Target, an SCP2 domain-containing protein (possibly just one domain of it): MNAKEKLRALVEKMNREPAHIAEEKDRVFQFDLKESGSIQVQFKDGKAYMIEEATEEPNVTLKMNDESFIKMLNDDLNTTMAFMSGKLKVDGSMGLAMKLQQLVKEYKEVS

Starting binder, a 113-residue nanobody (VHH): EVQLVESGGGVVQPGGSLRLSCVASRITVPIEVMAWYRQTPGNQRDWLATILLTGFTNYADSVKGRFTVSRDNAKNTVYLQMNSLRPEDTALYYCRDDMKEYWGQGTLVTVSS

Here is the predicted structure of the unmutated complex.
């Protein structure tokens, strides 16, 4: 699966099993992917929305190549190590980047 | 719950320097990710800098080269050294436990001749 397909699958899983996102504050994550371009995920009222054109004002922007993004979505990328090595650039809250990693871990356990 | 108290704000002339402090208390473990933000009236709080427990740092482009964040983990304190201050740096400055999203009360910095 490519980066967009992988992200879409995660967003669909979040909405099928919303317990782990139910208490998430309304916010917009932007992903600036070297190969796929900019994509957004909006959390709003306990649901997640994939926005394939970056039209919303982001709360955090995560910049990486597509390979690293797919690893992140597979829970195969340590966010702190990627940040320290430069594989991940964060414009804004690093705490939000680490929260995303936690959500990915929680949804890895969801079929 | 964590308590964050900023200090060191004041009035300074353009080109001057200030050092802000943020003391964390009521904690059982060191705060993993601390960040500095600032806010002008009518605007959102802008991220400025991040420091990890390990000492690794990251800066917004607007302050890179002029501001330096550091921490003293023995004192549970994070610092923001602000050099070459400009009138547009006038704002209320906040530290934040960036993972738990808990804010301090803020300290006012005014850059004016």
């Amino acid at each position: 699966m490519n980066a967009k397909e992988k992200l879409r699958a995660l967003v669909e899983k979040m909405n099928r099993e919303p317990a782990h996102i139910a208490e998430e504050k309304d916010r917009v994550f932007q992903f600036d992917l070297k190969e796929s371009g900019s994509i957004q995920v909006q959390f709003k009222d306990g649901k997640a929305y994939m926005i394939e054109e970056a039209t919303e004002e982001p709360n955090v922007t995560l910049k990486m190549n597509d390979e690293s993004f797919i690893k992140m979505l597979n829970d195969d990328l340590n966010t702190t190590m990627a940040f320290m090595s430069g594989k991940l650039k964060v414009d804004g809250s690093m705490g939000l980047a680490m929260k995303l990693q936690q959500l990915v871990k929680e949804y890895k356990e969801v079929s | 719950e964590v308590q964050l108290v900023e200090s060191g704000g004041g009035v300074v002339q353009p080109g001057g320097s200030l050092r802000l402090s943020c003391v964390a208390s009521r904690i059982t473990v060191p705060i993993e990710v601390m960040a500095w933000y600032r806010q002008t009236p009518g605007n959102q709080r802008d991220w400025l800098a991040t420091i990890l427990l390990t000492g690794f740092t990251n800066y917004a482009d607007s302050v890179k080269g002029r501001f330096t964040v550091s921490r003293d983990n023995a004192k549970n304190t994070v610092y923001l050294q602000m050099n070459s201050l400009r009138p547009e740096d006038t704002a209320l400055y906040y530290c934040r436990d960036d993972m738990k999203e808990y804010w301090g009360q803020g300290t006012l910095v005014t850059v004016s001749s």

Residues are numbered sequentially along each chain, not by an antibody scheme. The site on the target included helical residues F83, M84, M94, G95 and M98, strand residues R27, V90 and D91, and loop residues K25, G92 and S93. The nanobody met it with all three CDRs and with framework residue W47, which lay against target D91 and G92.

All structures and binding outcomes here were predicted by computer, not measured. Each mutant was built on, and compared with, the best design so far, called the reference. Mutations always refer to the nanobody.

## Mutant 1: N58L and D98Y

In CDR2, N58 rested on target F83 and hydrogen-bonded to the V90 backbone. In CDR3, D98 lay against target S93 and G95, hydrogen-bonding to S93 and the backbone of M94 and G95. Predicted binding was greatly reduced, and the model could not place the nanobody reliably. Leucine cannot form side-chain hydrogen bonds and tyrosine is far bulkier than aspartate, so either could have disrupted a polar anchor.

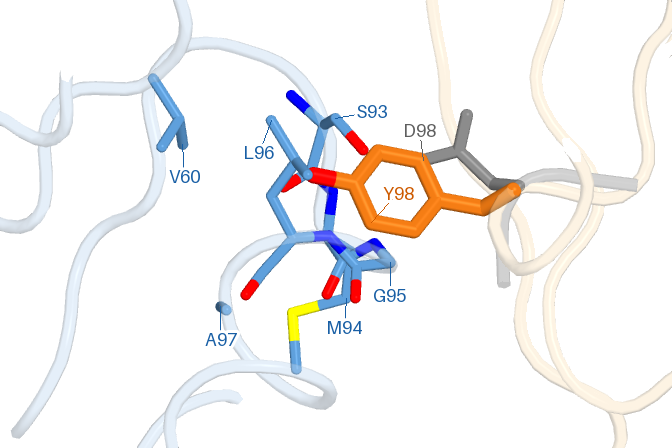
D98Y overlaid on the reference pose near target S93, M94 and G95, with the old side chain gray, the new one orange and target residues blue. The close-ups each come from a single predicted structure, whose polar contacts are dashed; the text goes by what most predictions agree on, which may be fewer bonds.

## Mutant 2: F56M and N58H

Both mutations fell in CDR2, where F56 lay against target F83 and M84, and N58 contacted F83 and the V90 backbone. The modelled interaction became much weaker, with no dependable pose. Flexible methionine may have replaced the flat ring poorly, or histidine may have been too large for position 58.

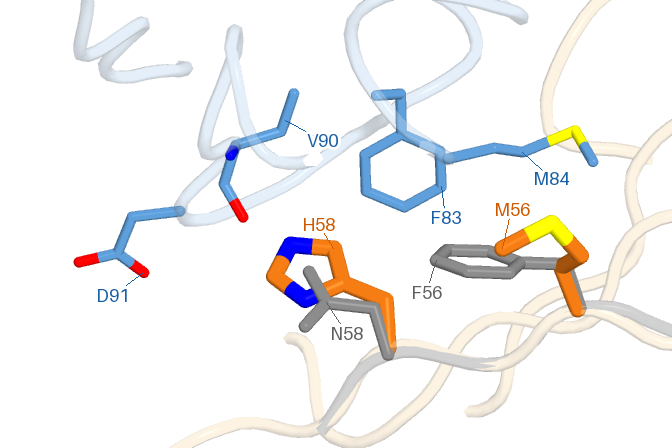
F56M and N58H overlaid on the reference pose, with target F83, M84, V90 and D91.

## Mutant 3: T54N and D98Y

T54 in CDR2 only grazed target M84, whereas D98 was hydrogen-bonded to the target's S93–G95 stretch. The pair came out far behind in the prediction, and its placement was uncertain. D98Y had now appeared in two large losses, making it the likelier cause, although it was not tested alone.

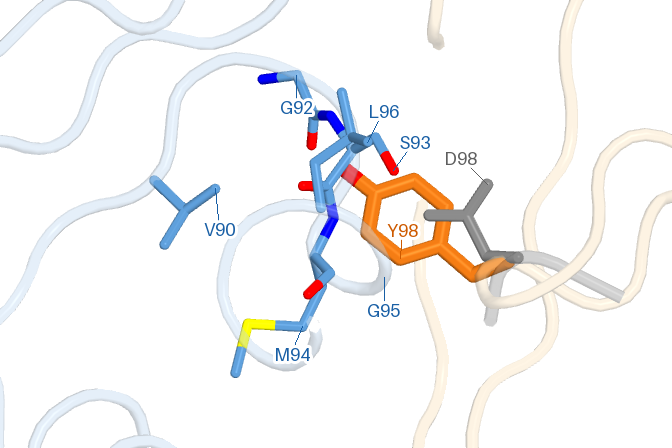
D98Y overlaid on the reference pose beside target G92, S93, M94 and G95.

## Mutant 4: K100G

K100 in CDR3 had no consistent contact with the target. Predicted binding was essentially unchanged, and the starting design remained the reference. Glycine made no steady contact either, suggesting that the lysine contributed little.

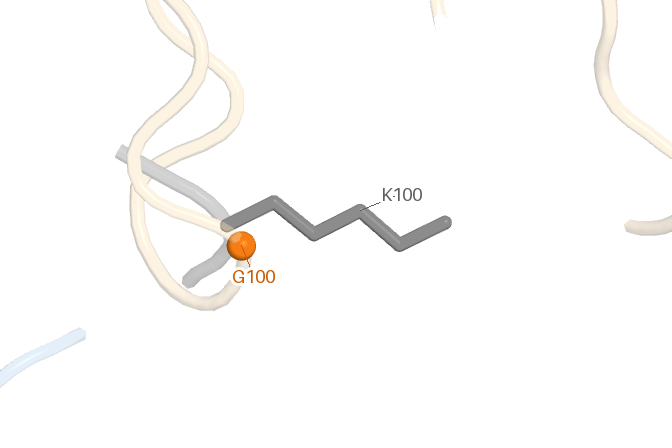
K100G, with no target residue near enough to be drawn.

## Mutant 5: V33G and F56Y

V33 in CDR1 sat against target M94 and M98, and F56 against F83 and M84. A large predicted loss followed, without a trustworthy pose. Glycine removed a nonpolar side chain and tyrosine added a hydroxyl near nonpolar surface, either of which might have spoiled the fit.

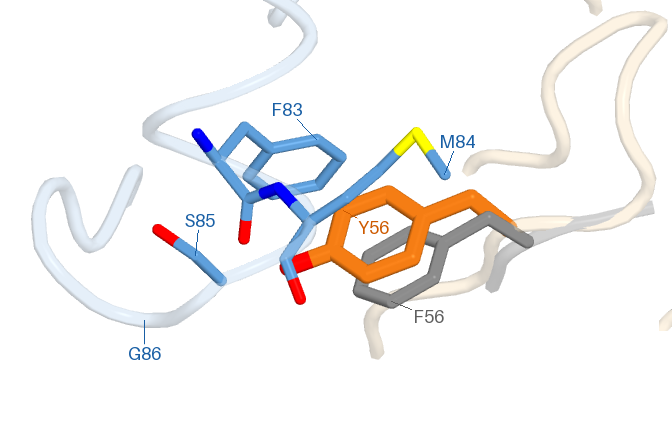
F56Y overlaid on the reference pose, with target F83, M84, S85 and G86.

## Mutant 6: D98R and M99I

These CDR3 neighbours had different roles: D98 hydrogen-bonded to target S93–G95, while M99 leaned on target M98. Predicted binding fell sharply, and no clear binding mode emerged. Arginine is long and positive, probably a poor substitute for a compact acceptor of backbone hydrogen bonds. The shorter, branched isoleucine may also have contributed.

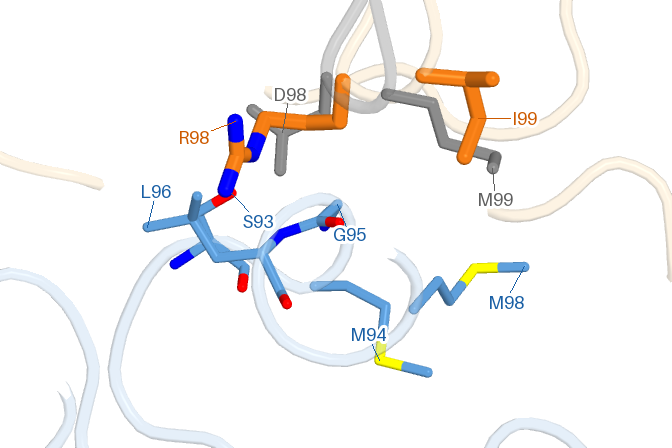
D98R and M99I overlaid on the reference pose near target S93, M94, G95 and M98.

## Mutant 7: T50Y and D98F

T50 in CDR2 brushed target G92 and M94, close to the stretch held by D98. This mutant finished far behind the reference in the prediction and could not be positioned with confidence. Phenylalanine has no side-chain groups to take over the aspartate's hydrogen bonds, and the two rings may have crowded the site.

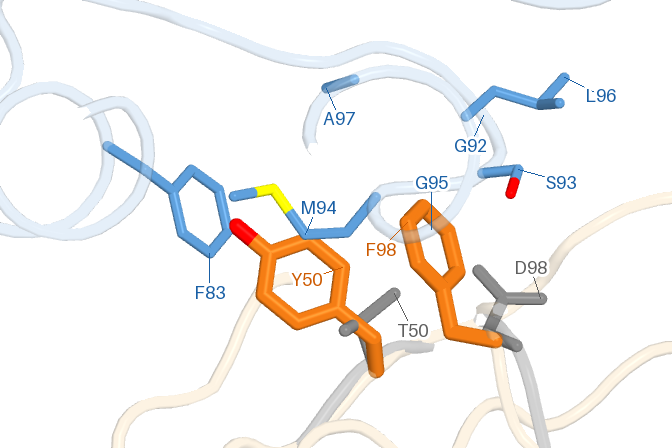
T50Y and D98F overlaid on the reference pose, with target F83 and G92 through A97.

## Mutant 8: L52R

L52 in CDR2 nestled against target F83 and M84. The modelled interaction was much weaker, and the pose became unreliable. As a single mutation, this implicated position 52 directly, probably because a long, charged side chain suited the hydrophobic patch badly.

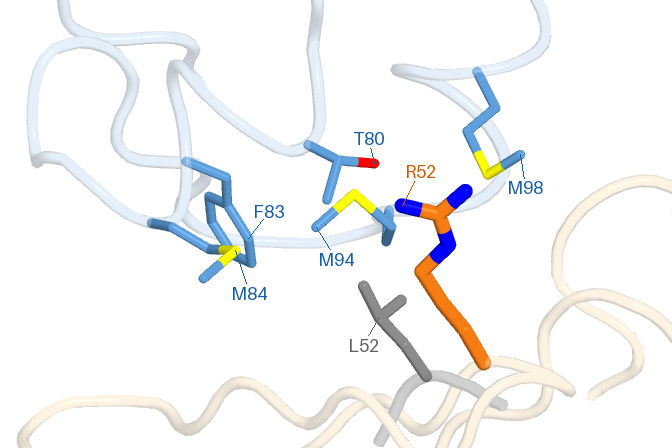
L52R with target T80, F83, M84, M94 and M98.

## Mutant 9: T54L and E101D

T54 lightly touched target M84, and E101 in CDR3 formed salt bridges with target K25 and R27. The result was a large predicted loss with no settled pose. Aspartate kept the charge but is one carbon shorter, so it may have lacked the reach. An effect of the bulkier leucine at 54 could not be excluded.

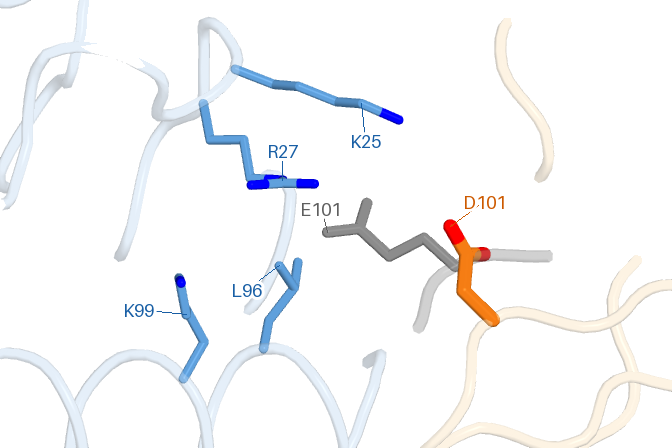
E101D with target K25, R27, L96 and K99.

## Mutant 10: T54G and K100D

T54 had only its marginal contact with target M84, and K100 had no steady partner. The prediction stayed about level, so neither mutation was kept. Neither new residue engaged the target consistently, which fitted both positions being peripheral.

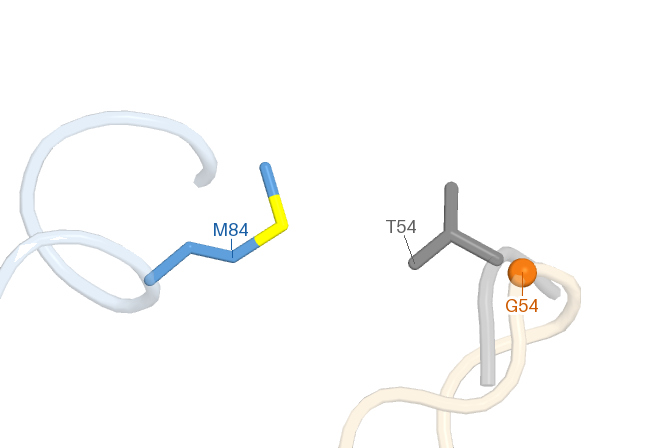
T54G beside target M84.

## Mutant 11: L52I and F56Y

L52 and F56 together covered target F83 and M84. Predicted binding dropped steeply, leaving the pose in doubt. Both changes were chemically conservative, so the patch may be sensitive to exact shape, although their effects could not be separated.

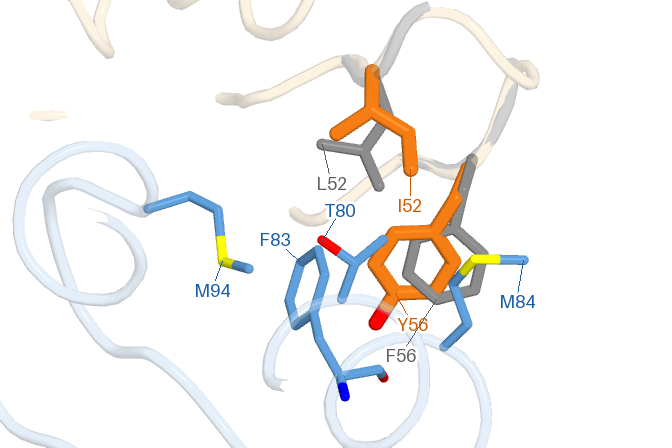
L52I and F56Y overlaid on the reference pose, with target T80, F83, M84 and M94.

## Mutant 12: T50V

T50 made glancing contact with target G92 and M94. With valine, the modelled interaction got weaker. The new side chain just reached F83 and M94. Swapping a hydroxyl for a methyl may have been unfavorable near the target's loop, but these faint contacts did not explain the loss.

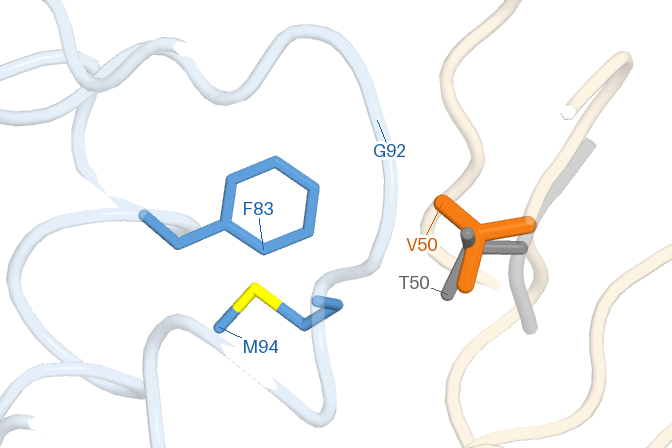
T50V with target F83, G92 and M94.

## Mutant 13: V33S

V33 bore on the target's methionines M94 and M98. Predicted binding was reduced. Serine only skimmed G95 and M98, and the pose shifted. Nanobody W47 gained contact with target S93, T50 a hydrogen bond to S93, and L52 contact with M94. Meanwhile L52 left F83, N58 lost its bond to V90, and D98 no longer rested on S93. Nonpolar bulk at 33 therefore seemed to help seat the whole nanobody.

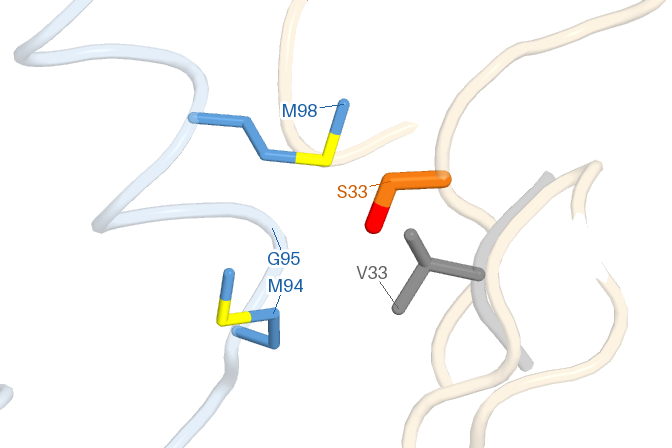
V33S with target M94, G95 and M98.

## Mutant 14: V29S and F56Y

V29 in CDR1 had no regular target contact, while F56 sat on target F83 and M84. The mutant came out behind in the prediction, with an uncertain pose. All three mutants carrying F56Y had now shown predicted losses, casting suspicion on the added hydroxyl, though V29S could have acted indirectly.

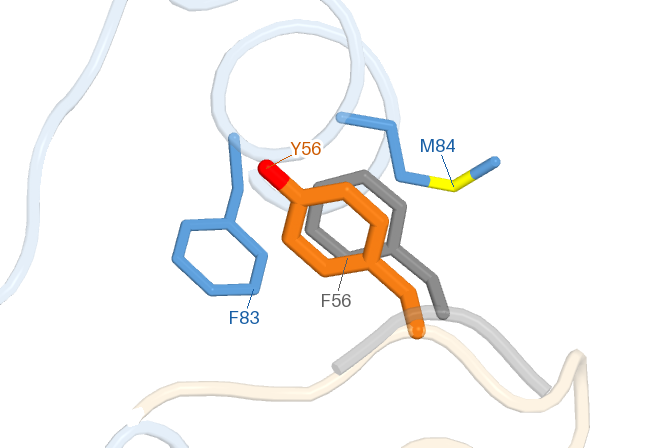
F56Y with target F83 and M84.

## Mutant 15: V33L and N58D

V33 contacted target M94 and M98, and N58 touched F83 and hydrogen-bonded to the V90 backbone. Predicted binding improved, and this mutant became the reference, carrying both mutations forward. L33 lay against M94 but no longer M98. D58 kept the F83 contact and, in place of the V90 bond, formed a salt bridge with target K89. Adding charge while keeping asparagine's size may have helped, as may the larger nonpolar residue at 33, but neither was tested alone.

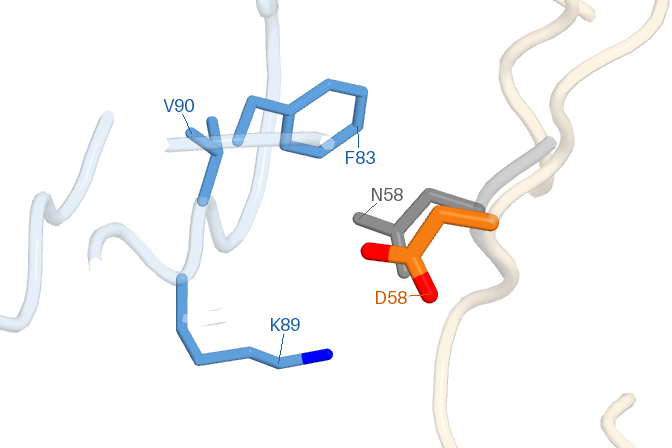
N58D with target F83, K89 and V90.

## Mutant 16: T54G

In the new reference, T54 had no persistent target contact. The mutation gave a predicted gain and was kept. Glycine had no steady contact either, so the contacts offered no explanation. It may have eased the CDR2 turn in this background, since it had made little difference alongside K100D in the starting design.

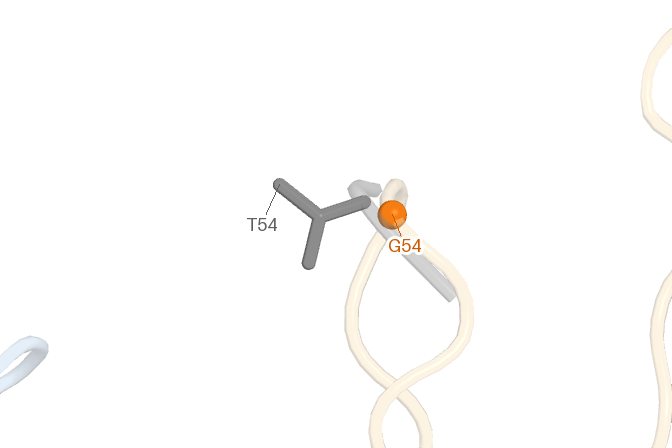
T54G, with no target residue close enough to be shown.

## The final design

The best design carried V33L, T54G and N58D: EVQLVESGGGVVQPGGSLRLSCVASRITVPIELMAWYRQTPGNQRDWLATILLGGFTDYADSVKGRFTVSRDNAKNTVYLQMNSLRPEDTALYYCRDDMKEYWGQGTLVTVSS

It came out far ahead of the start in predicted binding, with a moderately confident interface. D58 still rested on target F83, but its salt bridge to K89 did not persist in this model, leaving that interaction uncertain.

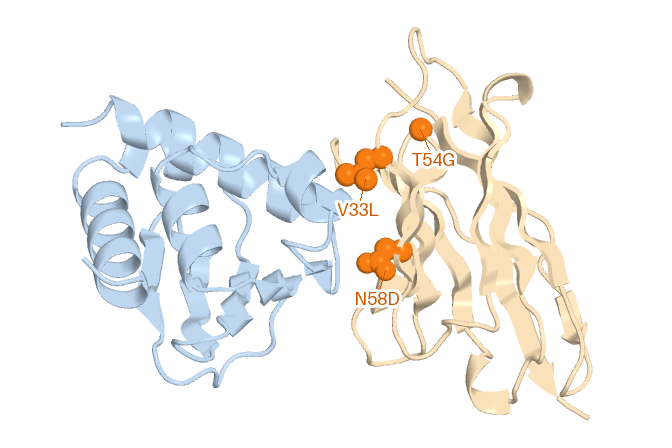
The final complex, with the target pale blue, the nanobody pale orange and the mutated side chains as orange spheres.

## What this target wants from a binder

The predictions favored nonpolar cover for the target's hydrophobic residues: L52 and F56 on F83 and M84, leucine at 33 on M94, and M99 on M98, with W47 against D91 and G92. Around these they favored acidic side chains: compact D98 hydrogen-bonding to S93–G95, longer E101 reaching K25 and R27, and aspartate at 58 beside F83. Threonine was preferred at 50, glycine suited 54 in the final background, and position 100 tolerated change.

The clearest things to avoid, from single mutations, were arginine at 52, serine at 33 and valine at 50. Bulky residues at 98, replacements for F56, leucine or histidine at 58, and a shortened E101 also accompanied predicted losses, but only in paired mutations, so their individual costs remained unknown.